Engineer: The target is a YCII-related domain-containing protein from Aspergillaceae, possibly just one domain of it. The site spans helices and the neighbouring strand and loops, and the binder is a nanobody.

Target sequence: MAIGTAATHRFLAVIPDKIGVLGKRMEVRGEHKNGVKLLIESGVISLGGPTLVSHPLVGEEPQINGSVLLLNADTQEEILEIVRQDIYTTSGVWDLQNIRILPLGF

Starting nanobody: QVQLQESGGGLVQPGGSLRLSCAASGSDFRLYSYGWYRQVPGKERELVATITIYGITKFADSARGRFTISRGNAKNTVYLQMNNLKPEDTAVYYCWSKRITGGRGDTWGQGTQVTVSS

A model of the two together, with the target as the first chain:
């Protein structure tokens, strides 16, 4: 019987990008998607995507300024370990000094 | 929960090499960090090396430069390559694992003896 191996809490992580990193973000986006694929398939991450400064007007390029992740974990430290090792962190895209991790009541 | 089985230990002369293997079963191998600890009788287990789900490695000072750690996701196996072995490397080597989230804490194998002696 599988017991006690599944995460018991849900968290929202809002992770701003560093200033001026959009080019690097696009360069490593494929590696990032590959790196989170297992976490998504396993349900550790249930939702994720970029955040924007605002929704673009017709003809504007979206201005990505970070990421949002919905995660299943027991603790905030588990989430920090995940995000510290992501290519977006190790390549200099994510600003983890300003990460927000919100425990969710649902 | 993952189950761990070590192999590859034995007797080796100083300066020699061994490759330890740790077969993992029972859960999705890829969601765990793995590592090797070692224990000499009468002392606490000490870290030798770890490897994360992202392939990031850490080593104890005593192992750095002589040992390497890798994970074969296709074979659900973690390897410790030990080179230039010294008598002080003699110990029981334990495979260790921890799930990225939601685990029950650390999981340990049964250990495999490494003896470095003339």
């Amino acid at each position: 019987m599988a017991i006690g191996t599944a995460a018991t809490h849900r968290f929202l992580a809002v992770i701003p990008d560093k200033i001026g990193v959009l080019g690097k973000r696009m360069e490593v986006r494929g590696e990032h998607k590959n790196g989170v694929k297992l976490l998504i398939e396993s349900g550790v991450i249930s939702l994720g995507g970029p955040t924007l400064v605002s929704h673009p007007l017709v003809g504007e390029e979206p201005q990505i300024n970070g990421s949002v992740l919905l995660l299943n974990a027991d603790t905030q430290e588990e989430i920090l370990e995940i995000v510290r090792q992501d290519i977006y962190t190790t390549s200099g895209v994510w600003d983890l000094q300003n990460i927000r991790i919100l425990p969710l009541g649902f | 929960q993952v189950q761990l089985q070590e192999s590859g230990g034995g007797l080796v002369q100083p300066g020699g090499s061994l490759r330890l293997s740790c077969a993992a079963s029972g859960s999705d191998f890829r969601l765990y960090s793995y590592g090797w600890y070692r224990q000499v009788p009468g002392k606490e287990r000490e870290l030798v090396a770890t490897i994360t789900i992202y392939g990031i490695t850490k080593f104890a000072d005593s192992a750095r430069g002589r040992f390497t750690i890798s994970r074969g996701n296709a074979k659900n196996t973690v390897y410790l390559q030990m080179n230039n072995l010294k008598p002080e490397d003699t110990a029981v080597y334990y495979c260790w694992s921890k799930r990225i989230t939601g685990g029950r804490g650390d999981t340990w194998g049964q250990g495999t003896q490494v003896t470095v002696s003339s």

How do they meet?

Analyst: Structures and binding outcomes here are all computed, not measured. Numbering runs sequentially along each chain, without an antibody scheme. In the binder's CDR1, Arg30 and Leu31 rest against target Leu38, with Leu31 also reaching Ser42. In CDR2, Thr52, Tyr54 and Ile56 gather around target Gln85, and Tyr54 hydrogen-bonds to the backbone of Ile82. CDR3, from Arg99 to Gly102, meets target Thr5, Ala73, Glu78 and Ile82.

Engineer: With that as the baseline, what does Thr52Ser/Ile56Gly/Gly102Ser do?

Analyst: It underperforms in silico, so the baseline stays. Originally, binder Thr52 hydrogen-bonds to target Gln85, Ile56 leans on the same residue, and Gly102 bonds through its backbone to Glu78. The variant has no reliable placement, so I cannot say which contacts survive.

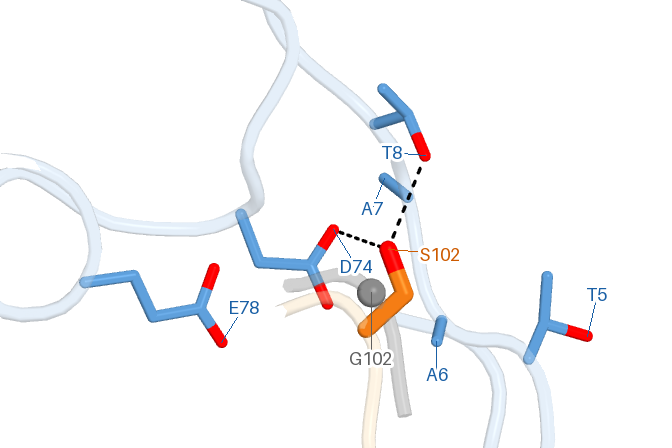
Gly102Ser near target Asp74 and Glu78, with the old residue in gray, the new in orange and target residues in blue. Here and below, any dashes link polar atoms that lie close in one sampled model; only those that persist from model to model count as bonds in the text.

Engineer: What about Leu31Val/Arg99Ile/Ile100Val?

Analyst: It is predicted to bind far worse. The original residues touch target Leu38 and Ser42, Thr5, and Ile82, respectively. Shorter side chains might leave gaps, but the binding geometry is too uncertain to show that.

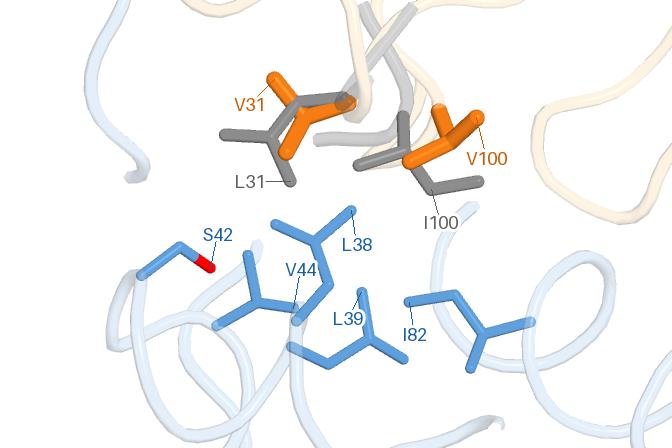
Leu31Val and Ile100Val, overlaid on the earlier pose, with target Leu38, Ser42 and Ile82.

Engineer: And Tyr54Leu/Thr101Tyr?

Analyst: The predicted effect is strongly negative. Leucine lacks the hydroxyl that binder Tyr54 can offer the target's Ile82 backbone, while a ring replaces the small threonine beside target Ala73 and Glu78. Either could hurt, and no dependable pose emerges.

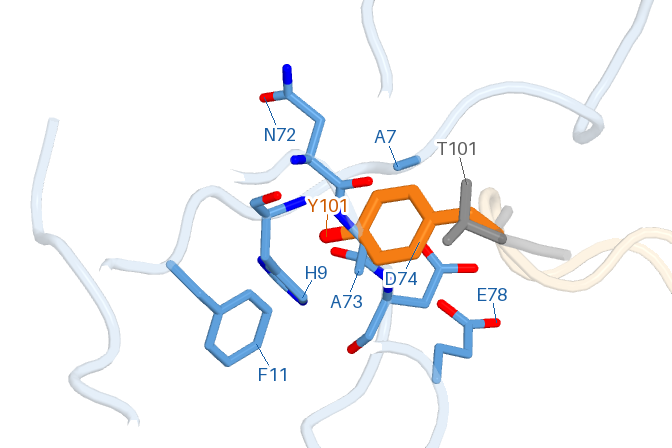
Thr101Tyr, overlaid on the earlier pose, with target Ala73, Asp74 and Glu78.

Engineer: How does Thr101Pro/Gly102Asn/Arg104Pro fare?

Analyst: It is predicted to destabilize the complex severely. Binder Arg104 has no lasting target contact, but Thr101 and Gly102 both engage target Glu78. Adding prolines and removing a glycine restricts the backbone and may distort CDR3, though the variant's position is unresolved.

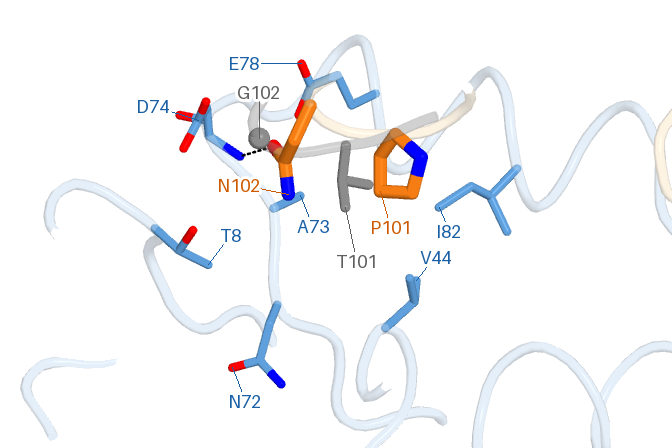
Thr101Pro and Gly102Asn beside target Ala73, Asp74 and Glu78.

Engineer: What happens with Thr52Asn/Ile56Gly/Ile100Val?

Analyst: This design outperforms in silico and becomes the baseline. Binder Asn52 still touches target Gln85 but without the hydrogen bond, Gly56 gives up its contact, and Val100 stays against Ile82. Meanwhile, binder Ile53 gains a hydrophobic partner in target Leu39, and Tyr54 reaches Gly35 and Asp86.

CDR2 may be settling more closely against the helices, though no single mutation can take credit. Ile56Gly and Ile100Val each appear in an earlier losing design, so their companions matter.

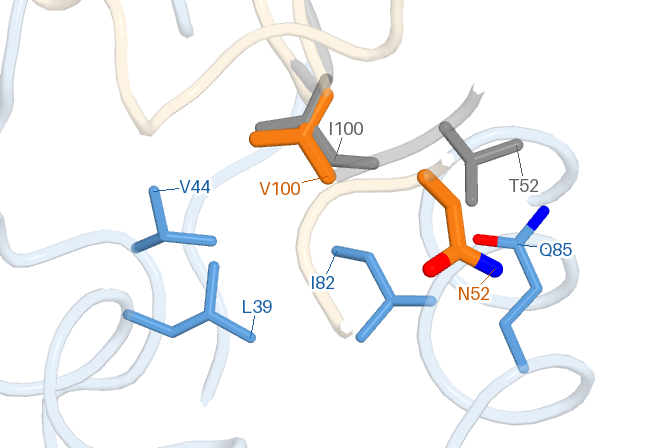
Thr52Asn and Ile100Val with target Leu39, Ile82 and Gln85.

Engineer: From that baseline, what about Arg30Ile/Gly102Lys?

Analyst: The pair is predicted to be highly damaging. Binder Arg30 lies against target Leu38, and isoleucine has less reach. Lysine might seem suited to acidic Glu78, but Gly102 bonds there through its backbone and may leave little room for a side chain. Without a trustworthy pose, both ideas are inferences.

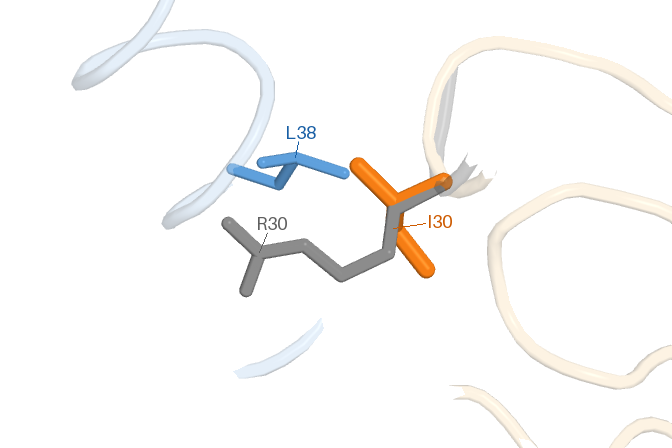
Arg30Ile, overlaid on the earlier pose, beside target Leu38.

Engineer: What does Asn52Gly/Tyr54Arg do?

Analyst: It underperforms badly in silico. Binder Gly52 only grazes target Gln85. Arg54 keeps Gly35 and Gln85 but loses the tyrosine's Asp86 contact and Ile82 backbone bond, and Gly102 releases Glu78. Binder Ile53 gains a backbone bond to Gln85, and Thr101 touches Val44 and bonds to the Asp74 backbone, apparently without compensating.

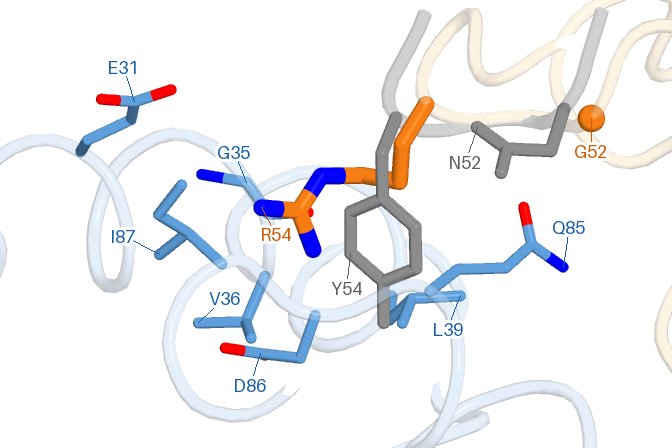
Asn52Gly and Tyr54Arg with target Gly35, Gln85 and Asp86.

Engineer: And Asp28Tyr/Tyr54Ser?

Analyst: Predicted binding is much worse. Binder Asp28 merely brushes target Thr5, whereas Tyr54 spans Gly35, Gln85 and Asp86. Serine retains a hydroxyl but lacks the ring's reach and surface. That is a plausible cause, although the variant cannot be placed with confidence.

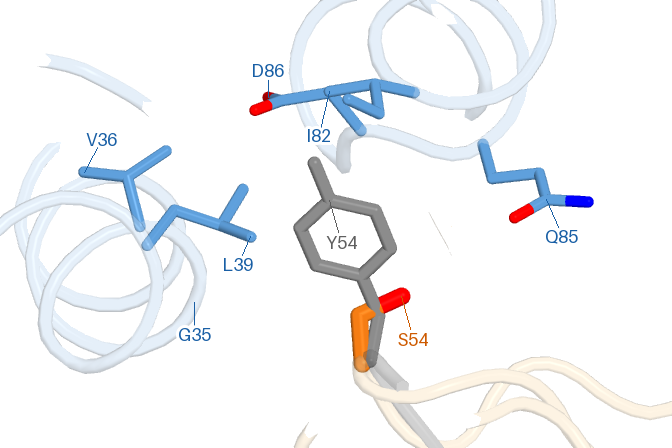
Tyr54Ser, overlaid on the earlier pose, with target Gly35, Ile82, Gln85 and Asp86.

Engineer: How about Ile53Leu/Tyr54Met/Gly102Asn?

Analyst: The predicted effect is sharply negative, with no clear binding arrangement. Leucine changes the branching of the side chain facing target Leu39, and methionine cannot reproduce tyrosine's hydrogen bond to Ile82. Asparagine also replaces the flexible glycine beside target Glu78, so the causes are entangled.

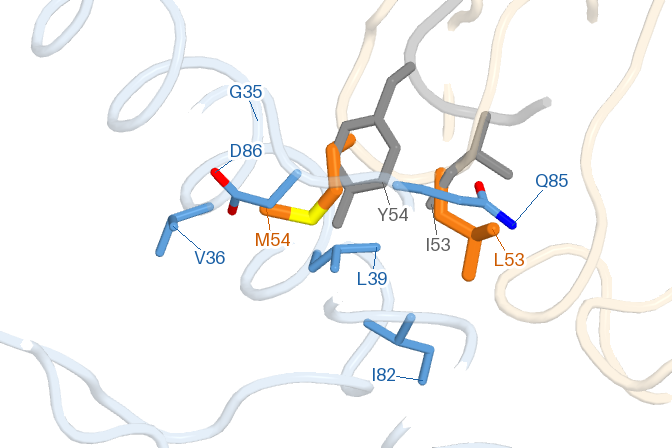
Ile53Leu and Tyr54Met with target Gly35, Leu39 and Ile82.

Engineer: What comes of Leu31Met/Tyr54Asp?

Analyst: It is predicted to destabilize the complex greatly. Methionine is a more flexible substitute for the leucine against target Leu38 and Ser42. Aspartate removes the ring and could put a negative charge near target Asp86. Repulsion is conceivable, but the modelled pose is unreliable.

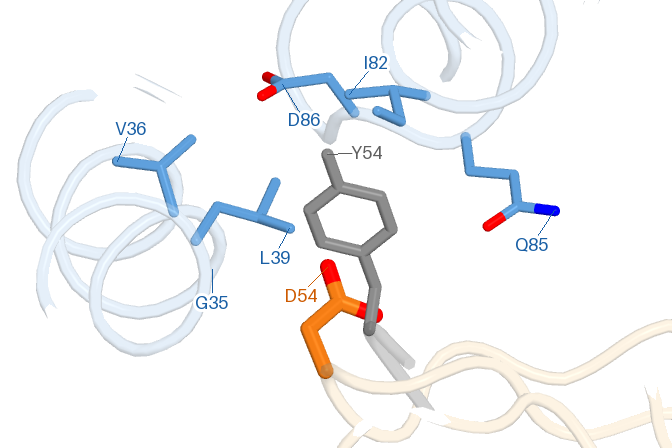
Tyr54Asp with target Gly35, Ile82, Gln85 and Asp86.

Engineer: And Asn52Ser/Tyr54Leu/Arg99Phe?

Analyst: This one is also predicted to bind far worse. In the baseline, binder Arg99 hardly meets target Thr5, while Asn52 and Tyr54 both contact Gln85. Leucine is hydrophobic but neither flat nor polar at its tip, which may matter here. The new contacts remain undetermined.

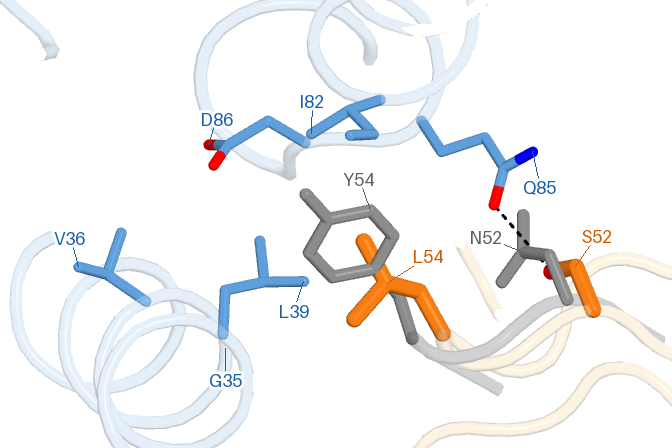
Asn52Ser and Tyr54Leu with target Ile82, Gln85 and Asp86.

Engineer: What about Arg30His/Tyr54Val/Gly102Ile?

Analyst: The combination is predicted to be very damaging. It alters contacts in every CDR: with target Leu38, with the patch around Gln85, and with Glu78. Valine is much shorter than tyrosine and isoleucine much stiffer than glycine, but no convincing pose shows which matters.

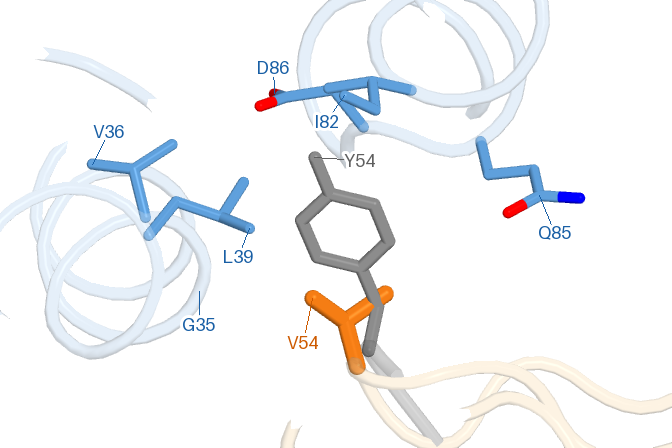
Tyr54Val, overlaid on the earlier pose, with target Gly35, Ile82 and Gln85.

Engineer: How does Tyr54His/Gly103Tyr compare?

Analyst: It underperforms in silico, though less severely than the other designs that replace Tyr54. Binder His54 keeps target Gly35 and Gln85 but loses Asp86 and the Ile82 backbone bond. Gly103 skims target Asp74 and Glu78, whereas Tyr103 finds no steady partner. A smaller aromatic ring may preserve part of the tyrosine's role.

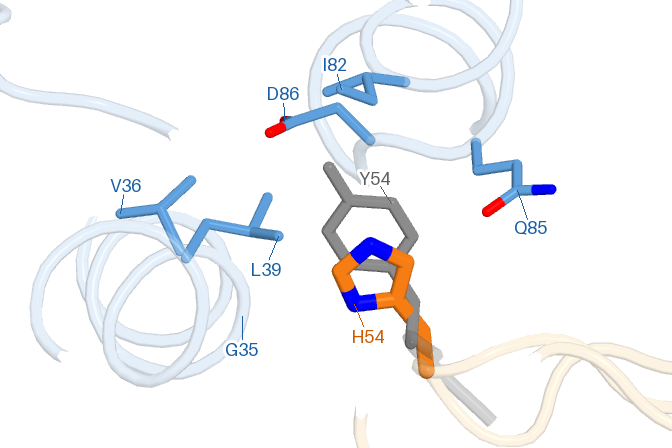
Tyr54His with target Gly35, Ile82, Gln85 and Asp86.

Engineer: What does Tyr32His/Tyr34Phe do?

Analyst: It is predicted to be advantageous and is carried forward as the baseline. Neither CDR1 position holds a steady target contact, before or after. The difference appears in CDR3, where binder Thr101 gains contact with target Val44 and hydrogen bonds to Glu78 and the Asp74 backbone, while Gly102 loses its Glu78 bond. The mutations may help position CDR3 indirectly, but their contributions cannot be separated.

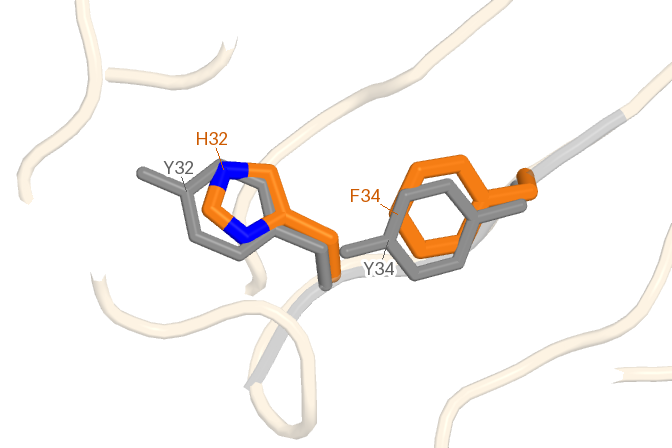
Tyr32His and Tyr34Phe, with no target residue close enough to be drawn.

Engineer: Starting there, what about Asn52His/Lys58Tyr?

Analyst: The predicted effect is negative, and large. Binder His52 keeps target Gln85 and adds a hydrogen bond to Glu81, while position 58 remains out of steady contact. However, binder Leu31 loses target Ser42, Ile53 loses Leu39, and Tyr54 loses its Ile82 bond. The new bond seems to come at the expense of the wider fit.

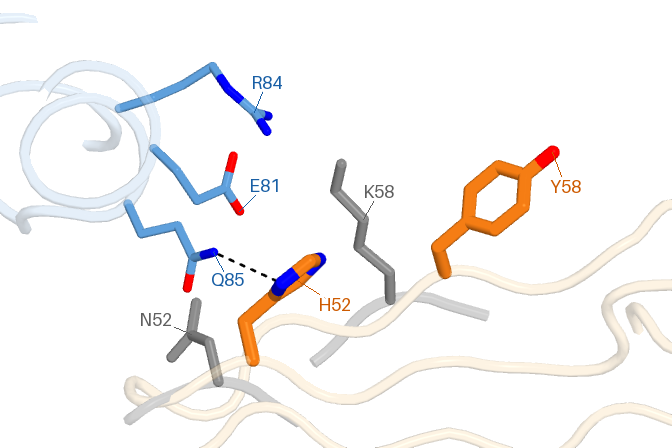
Asn52His and Lys58Tyr with target Glu81, Arg84 and Gln85.

Engineer: And Ser27Met/Gly103Tyr?

Analyst: It is predicted to bind much worse. Neither original residue holds the target, nor does Met27. Binder Tyr103 and Gly102 now bond through their backbones to target Glu78, and Asn52 bonds to Gln85. Yet Thr101 loses Val44 and its bonds to Asp74 and Glu78, suggesting that CDR3 shifts into a less favorable arrangement.

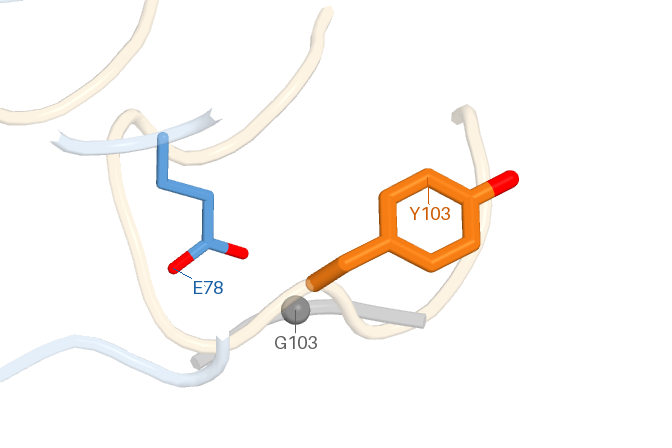
Gly103Tyr beside target Glu78.

Engineer: What happens with Asp28Glu/Tyr54Ser/Thr101Val?

Analyst: It underperforms by a wide margin in silico. Binder position 28 stays clear of the target. Ser54 hydrogen-bonds to target Gln85 but gives up Gly35, Asp86 and the Ile82 bond. Val101 resembles threonine in shape and touches Val44, Ala73 and Glu78, but has no hydroxyl, and the bonds to Asp74 and Glu78 disappear. Binder Gly102 also switches its bond from Asp74 to Glu78.

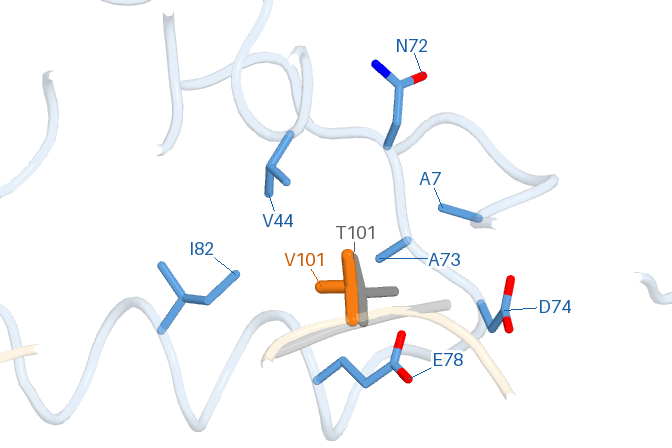
Thr101Val with target Val44, Ala73, Asp74 and Glu78.

Engineer: Which design is best overall?

Analyst: The one carrying Tyr32His/Tyr34Phe/Thr52Asn/Ile56Gly/Ile100Val. It is predicted to bind far better than the start, with moderate confidence in the modelled interface.

Final sequence: QVQLQESGGGLVQPGGSLRLSCAASGSDFRLHSFGWYRQVPGKERELVATINIYGGTKFADSARGRFTISRGNAKNTVYLQMNNLKPEDTAVYYCWSKRVTGGRGDTWGQGTQVTVSS

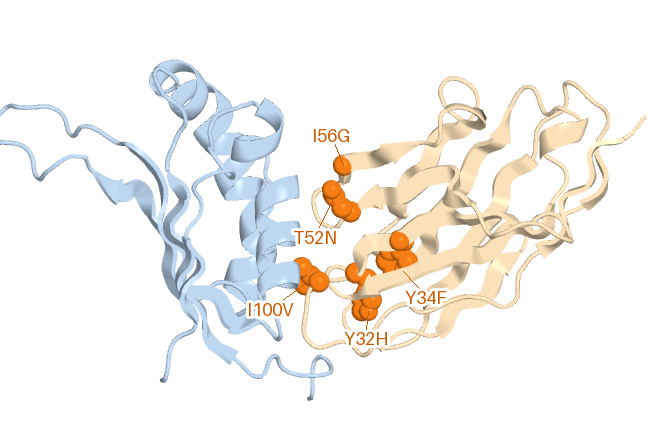
The final complex, with the target pale blue, the binder pale orange and side chains that differ from the start as orange spheres.

Engineer: So what does this target want from a binder?

Analyst: The predictions favor tyrosine at binder position 54, long and flat enough to cover target Gly35, Gln85 and Asp86 while bonding to the Ile82 backbone. Every design replacing it underperforms, though each carries other mutations too. Beside it, they favor hydrophobic Ile53 against Leu39 and modest, polar Asn52 against Gln85. In CDR1, Arg30 and Leu31 supply aliphatic contact with target Leu38 and Ser42, respectively.

In CDR3, they favor a branched hydrophobic residue at 100 against target Ile82, and threonine at 101, small enough for Val44 and Ala73 yet able to bond to Asp74 and Glu78. Glycine suits 102, whose backbone bonds to target Thr5 and Asp74 in the best design.

The predictions argue against losing the Tyr54 ring or the Thr101 hydroxyl, adding bulk or rigidity at 101 to 103, and accepting a new hydrogen bond that costs the surrounding contacts.